The target was a bacterial anti-sigma factor antagonist, or possibly one domain of it. The binder, a nanobody, addressed a largely helical site where exposed hydrophobic side chains lay beside serines and charged residues.

Target sequence: MEIVTKKEKGAVVVLLNGKLDAGSSPELEKEIDKIAAEGEKHLILDLAQLSYISSAGLRVILAGSKKLKNKQGSLYVSALGSMVREVFEVSGFSSIIPIFPSSDEALKKIG

Starting nanobody: QVQLVESGGGLVQPGRSLRLSCAASGYTIDLALTAWYRQAPGKQRELVASIIPFIGTSYADSVKGRFTISRDNGKNTVYLQMNSLKPEDTAVYYCNVGNGRYWGQGTQVTVSS

Predicted complex (target, then binder):
Amino acid sequence: MEIVTKKEKGAVVVLLNGKLDAGSSPELEKEIDKIAAEGEKHLILDLAQLSYISSAGLRVILAGSKKLKNKQGSLYVSALGSMVREVFEVSGFSSIIPIFPSSDEALKKIG
Amino acid sequence: QVQLVESGGGLVQPGRSLRLSCAASGYTIDLALTAWYRQAPGKQRELVASIIPFIGTSYADSVKGRFTISRDNGKNTVYLQMNSLKPEDTAVYYCNVGNGRYWGQGTQVTVSS
């Protein structure tokens, strides 16, 4: 899985390419921890290129969401493909984590 | 084809216990929001208890401390343990899996002297 991190106005955008599973989840966890440690409060996970998410991946996203909320920030998710969107909806995570059609829409809401 | 089959309902006296089961087939519940709803005659269906994976359980105020939702992912089954039953718990109880996507046919619970 590839991770691309970009600083924007008021938020950090993290793009994931590939599959978020038990093997790749620690890499995302480290990136979220680094971003939070640097004092960033708003993190957008751009999932446009994410083809699969496992229970391990959901747990990392949830833990990251809680970490940013503890710092008076938030974790946002954007650009869900149909299969990943289904997982978020049937799990009930869509009621916990703010979801946007695109990272640009999420940035507008934050700014 | 997804099927949810509820069982364990019946007629019981106040203060007694019942355990409801909801066996799912055609759909794996481990990453799904699972819930129990109930509907009394003339009332709207209401959420009784739910499980959001990795987050935890939630309960209606009227059942807190008396009811416990649980599940066994290996058996693909959701449970509702109902203790200290009251007449106002009388309803048809529905299993829900997938945050509103799949519903069982319901099982009647009647609490009466």

Residues are numbered sequentially along each chain, not by an antibody scheme. All structures and binding outcomes here came from computation rather than measurement.

At the start, the nanobody's CDR1 placed L31 against target S55, while L33 made a backbone hydrogen bond with target V90. In CDR2, I52, F54 and I55 covered a patch formed by target L58, L62, F93 and I96. In CDR3, N99 hydrogen-bonded to the backbone of target E89, and R101 formed salt bridges with target E86 and E89. Every swap below was in the nanobody, and each variant was compared with the reference, the best design up to that point.

## Variant 1: A32L and G98M

Swapping A32L in CDR1 and G98M in CDR3 made the modelled interaction much weaker. Both small residues had grazed target V90, and with larger ones no reliable pose emerged. Crowding was a plausible cause, though it could not be assigned to either position.

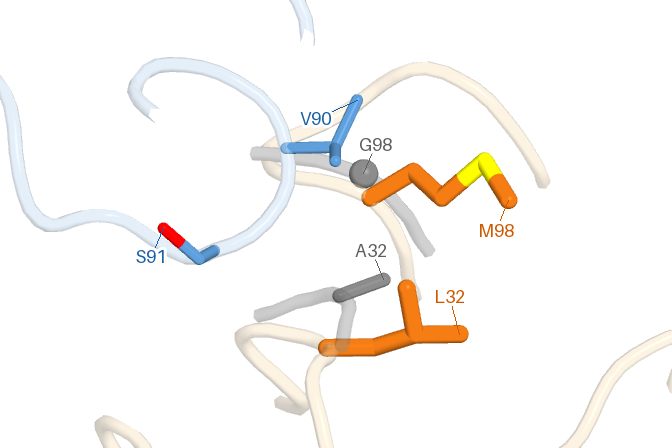
A32L and G98M near target V90 and S91, with old side chains gray, new ones orange and target residues blue. The close-ups each come from a single predicted structure, whose polar contacts are dashed; the description keeps to bonds found in a majority of the models.

## Variant 2: G98K

G98K alone also weakened the modelled interaction sharply, leaving no dependable pose. Lysine put a long, charged chain where glycine had only brushed target V90, which suggested that this spot could not accommodate its bulk or charge.

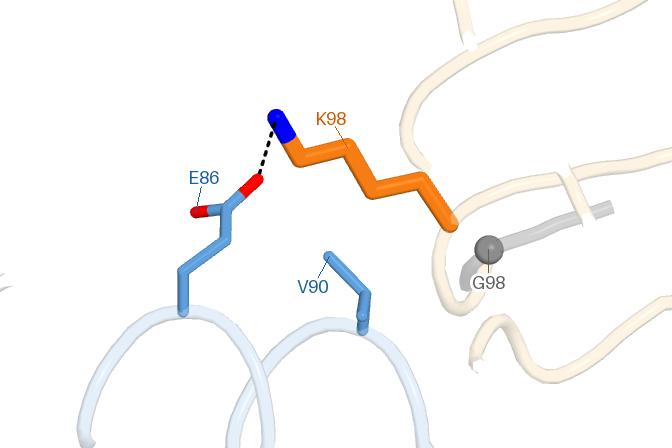
G98K beside target E86 and V90.

## Variant 3: I55V and G98A

With I55V in CDR2 and G98A in CDR3, the modelled interaction became stronger. The shorter V55 stayed against target L62 but gave up target F93 and I96. Alanine's methyl group turned a glancing contact with target V90 into proper packing, perhaps by filling a small gap. Neither swap could be credited alone, and both entered the reference.

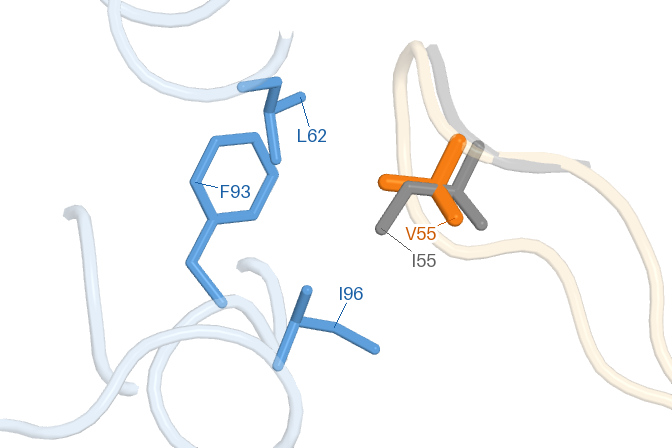
I55V with target L62, F93 and I96.

## Variant 4: L31T and F54S

The pair L31T and F54S left the modelled interaction far weaker. L31 had rested on target S55, and F54 had spanned target S55, R59 and L62. Two smaller, polar side chains probably left too much of this surface uncovered, and no convincing pose was found.

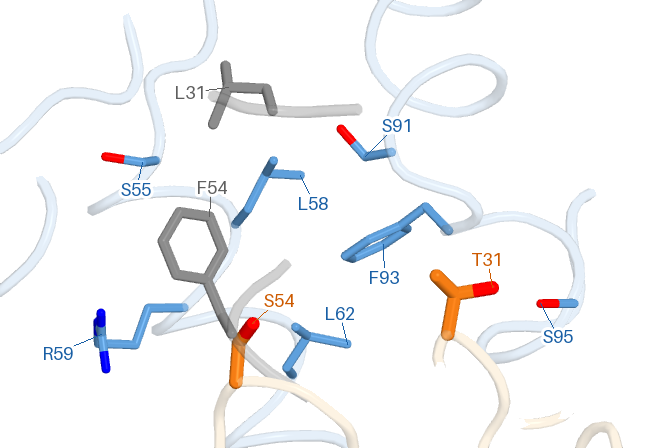
F54S and L31T near target S55, L58, R59 and L62.

## Variant 5: L33K and P53I

Combining L33K in CDR1 with P53I in CDR2 strengthened the modelled interaction. K33 kept the hydrogen bond to target V90, as a backbone bond allows, and still lay against target G92. I53 traded proline's packing on target S91 for light contact with target S55 and F93, while nanobody I52 gained contact with target G92. Replacing the rigid proline may have let the loop settle differently, but the swaps were not separated. Both were carried forward.

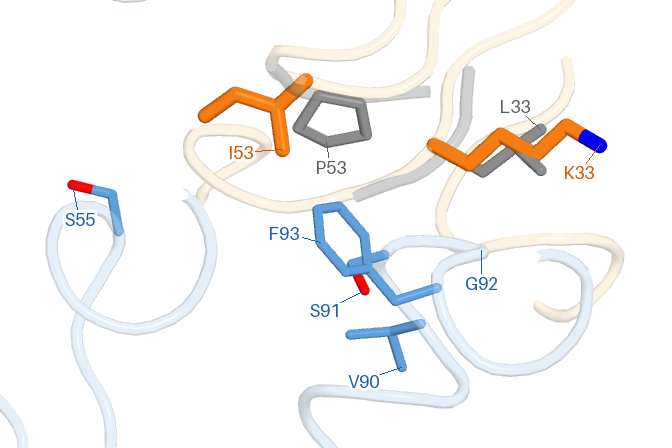
L33K and P53I around target S55, V90, S91, G92 and F93.

## Variant 6: L31F and R101A

L31F together with R101A gave a weaker modelled interaction. The phenylalanine reached hydrophobic target residues L58, V87 and V90, whereas leucine had met target S55. Alanine, however, lost the salt bridge to target E86 and found no steady partner. The new packing may not have repaid that loss, or the ring may itself have fitted poorly.

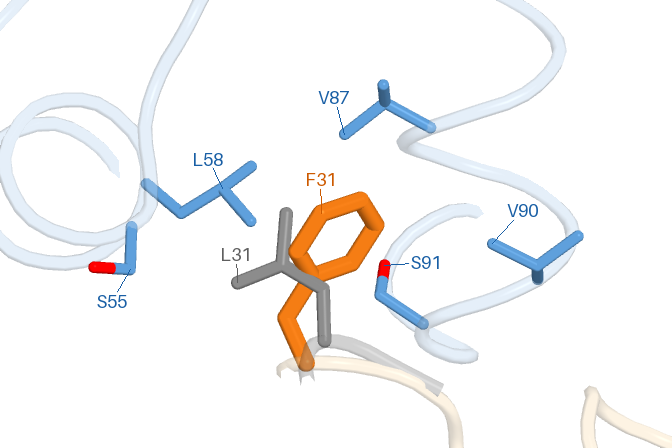
L31F among target S55, L58, V87 and V90.

## Variant 7: L31I and I52W

The modelled interaction weakened greatly with L31I and I52W. No trustworthy pose remained to compare with L31 on target S55 and I52 on target G92 and F93. Tryptophan may have been too large for that close approach, although isoleucine's branching at position 31 could also have interfered.

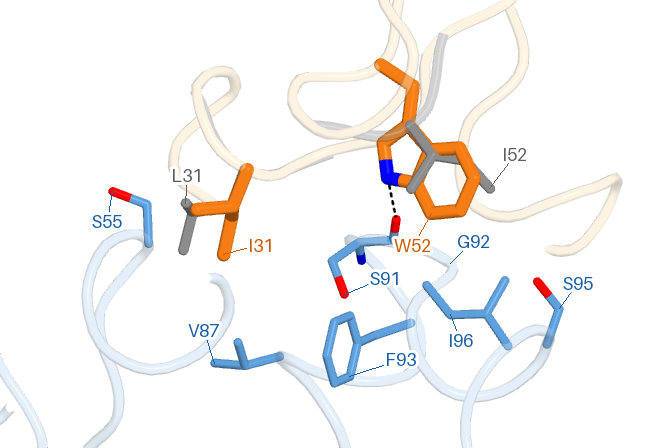
I52W and L31I near target S55, G92, F93 and I96.

## Variant 8: F54H

The single CDR2 swap F54H produced a stronger modelled interaction. Phenylalanine had simply leaned on target S55 and R59. Histidine hydrogen-bonded to both the backbone and the side chain of target S55, and packed against target L58 and R59. A flat ring with polar nitrogens appeared to suit this partly polar surface, and H54 joined the reference.

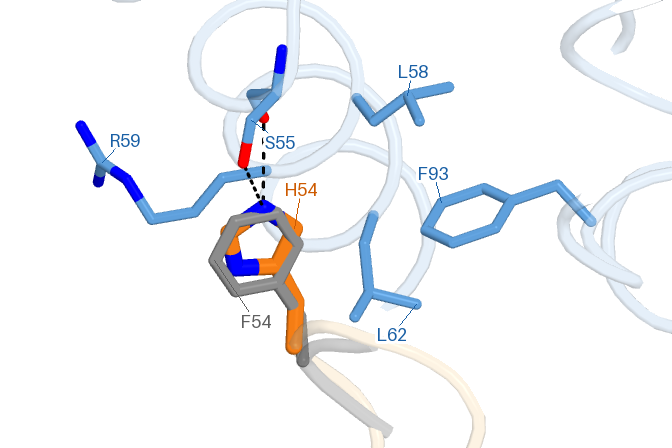
F54H with target S55, L58 and R59.

## Variant 9: N99V

N99V in CDR3 left the modelled interaction essentially unchanged. Valine could not make asparagine's hydrogen bond to the backbone of target E89, but it stayed against target V90, and nanobody L31 gained contact with target V87. The loss and gain may have balanced. The reference kept N99.

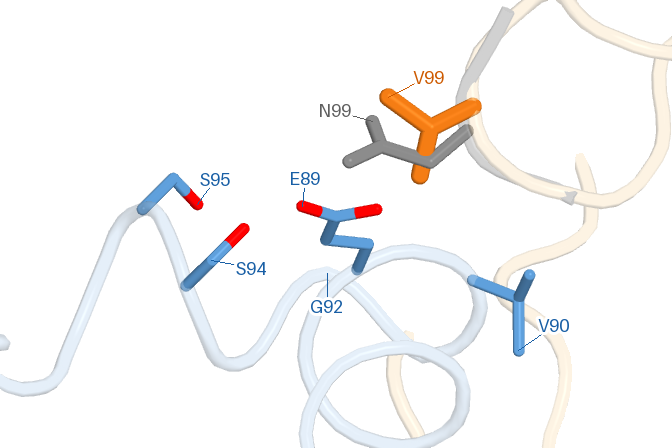
N99V beside target E89 and V90.

## Variant 10: Y27W and R101N

After Y27W in CDR1 and R101N in CDR3, the modelled interaction was much weaker. Tryptophan lost tyrosine's faint contact with target V90. The short, neutral N101 only skimmed that valine and could not pair with target E86. The missing salt bridge was the likelier cause, though it was not isolated.

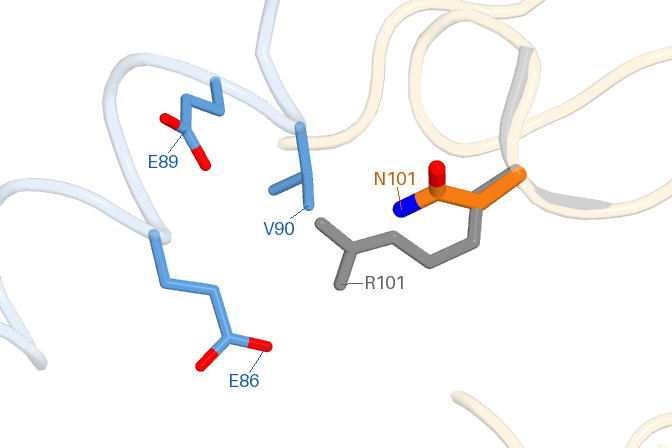
R101N near target E86, E89 and V90.

## Variant 11: I53P and R101K

Reverting position 53 with I53P while introducing R101K greatly weakened the modelled interaction. Lysine preserved the salt bridge to target E86, so keeping that charge pair was not enough. Proline returned to target S91, and nanobody V55 gained target F93, but H54 lost target L58. Either a shifted CDR2 or the loss of arginine's broader charged group could have been responsible.

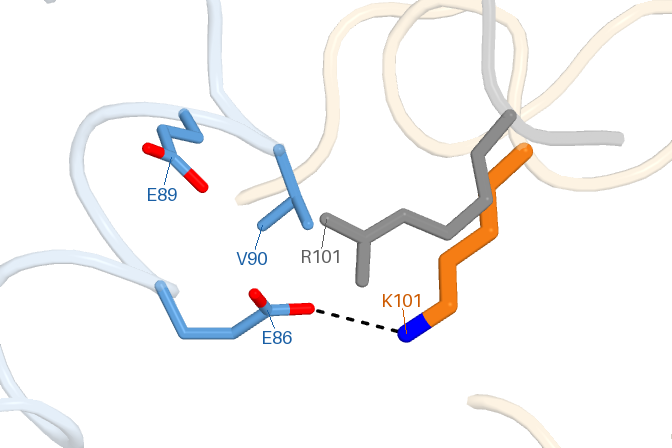
R101K with target E86, E89 and V90.

## Variant 12: A98L and N99Q

The neighbouring swaps A98L and N99Q yielded a far weaker modelled interaction. Leucine still met target V90, but the longer glutamine lost the hydrogen bond to target E89 and made only glancing contacts. Nanobody I52 also came away from target G92. Since N99V had lost the same bond without penalty, added bulk, particularly at position 98, seemed the better explanation.

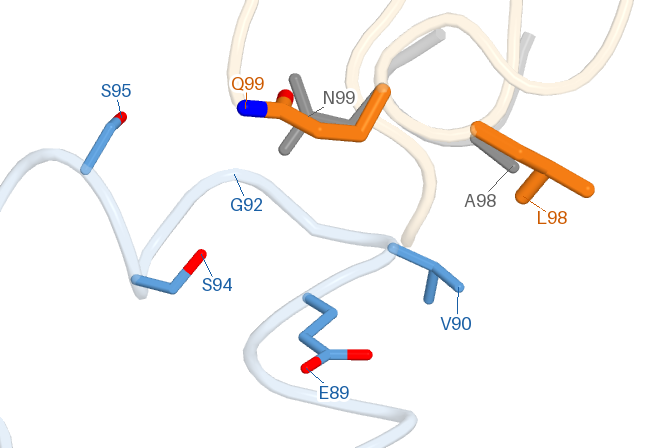
N99Q and A98L near target E89, V90 and G92.

## Variant 13: I53M and R101S

I53M with R101S weakened the modelled interaction severely. Methionine packed more fully than isoleucine, against target L58, R59 and F93, and nanobody D30 gained a hydrogen bond to target S55. Yet H54 lost its bonds to that serine and its contact with target L58, while S101 lost the bridge to target E86. Methionine may have displaced its neighbour, compounding the loss of charge.

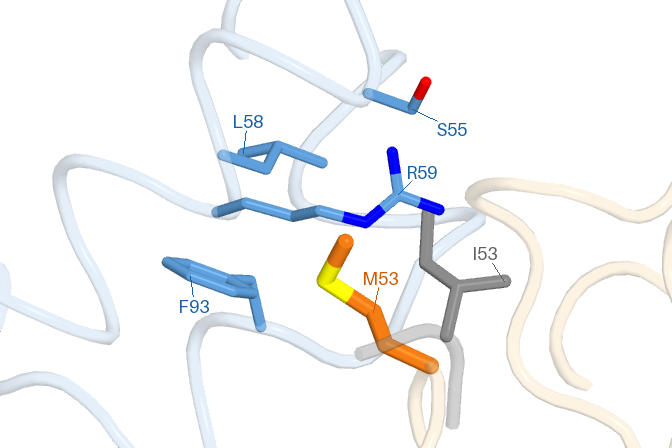
I53M against target S55, L58, R59 and F93.

## Variant 14: L31M

With L31M, the modelled interaction stayed about the same. Methionine retained target S55 and extended to target S54 and V87. A flexible hydrophobic chain thus seemed acceptable here, but its extra reach brought no clear benefit, and L31 remained.

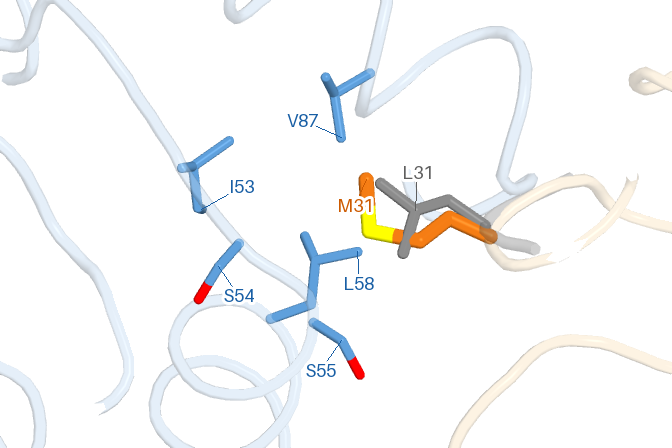
L31M near target S54, S55 and V87.

## Variant 15: N99K

N99K made the modelled interaction weaker. Lysine formed a salt bridge with target E89 and hydrogen bonds with target S94 and S95, replacing asparagine's bond to the E89 backbone and its packing on target V90. Exposed polar contacts compete with water and may have been worth less than that packing, which the tolerated valine had preserved.

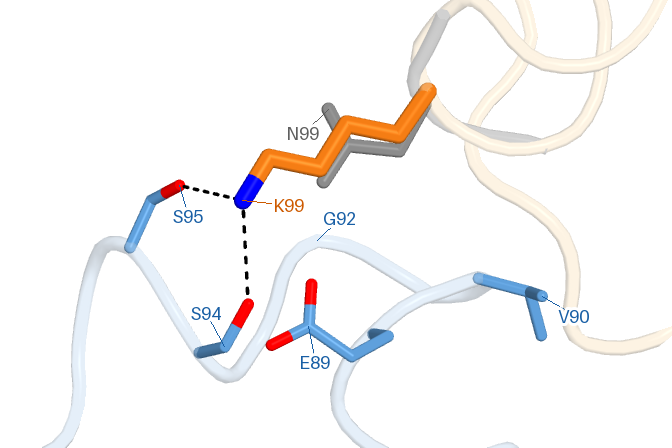
N99K with target E89, V90, S94 and S95.

## Variant 16: L31N and I53V

A much weaker modelled interaction followed L31N and I53V. Asparagine added a hydrogen bond to target S55 and contact with target L58, while the shorter V53 grazed only target F93, no longer reaching S55 or L58. Both swaps removed hydrophobic surface, but the contacts did not explain so large a drop.

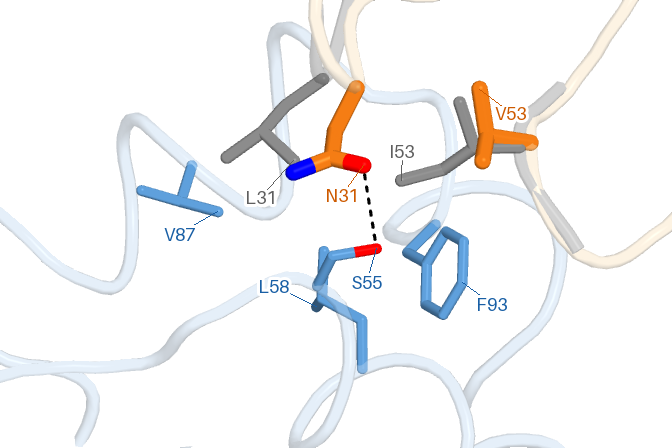
L31N and I53V near target S55, L58 and F93.

## Variant 17: L31Y and V55I

Pairing L31Y with the reversion V55I made the modelled interaction far weaker. Tyrosine reached target L58, V87 and V90, as phenylalanine had. I55 regained target F93 and I96, and nanobody H54 also met F93, but I52 lost target I96. The larger side chains may have disturbed the fit despite touching more of the target.

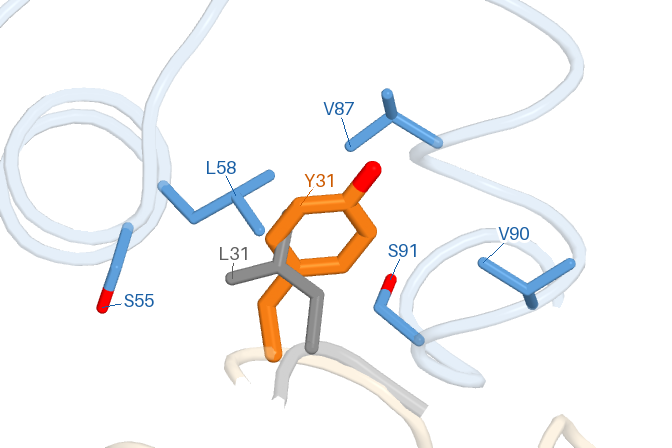
L31Y among target S55, L58, V87 and V90.

## The resulting design

Variant 8 was the best overall, carrying L33K, P53I, F54H, I55V and G98A. Its modelled interaction was far stronger than that of the starting nanobody, and its interface was predicted with confidence.

Final nanobody: QVQLVESGGGLVQPGRSLRLSCAASGYTIDLAKTAWYRQAPGKQRELVASIIIHVGTSYADSVKGRFTISRDNGKNTVYLQMNSLKPEDTAVYYCNVANGRYWGQGTQVTVSS

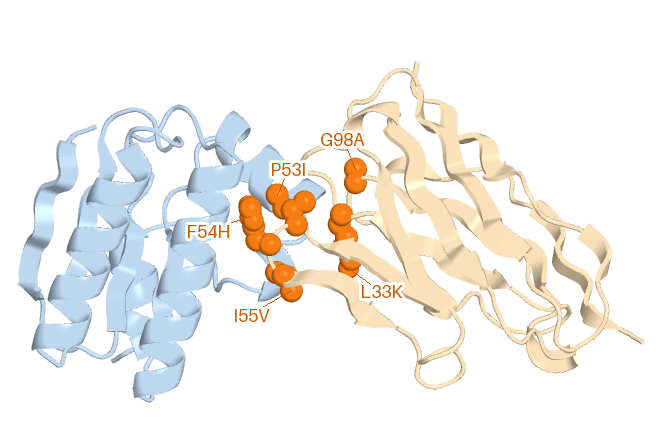
The final complex, with the target pale blue, the nanobody pale orange and side chains changed from the start as orange spheres.

## What the target asked of a binder

The predictions favoured modest aliphatic side chains over the hydrophobic patch: nanobody I52 on target G92, F93 and I96, and V55 on target L62, with isoleucine at position 53. The clearest single gain was histidine at 54, which combined packing on target L58 and R59 with hydrogen bonds to target S55. Leucine or methionine served at position 31, beside that serine.

Around target V90, the predictions favoured a backbone hydrogen bond from nanobody position 33, a small alanine at 98, and a compact asparagine or valine at 99. Arginine at 101, paired with target E86, appeared worth keeping: every variant replacing it had a weaker modelled interaction, although each carried a second swap.

The predictions argued against long side chains at nanobody positions 98 and 99. On evidence from paired swaps only, they also discouraged aromatic or polar residues at 31 and tryptophan at 52. Additional contacts often brought no predicted gain, especially when existing ones were lost.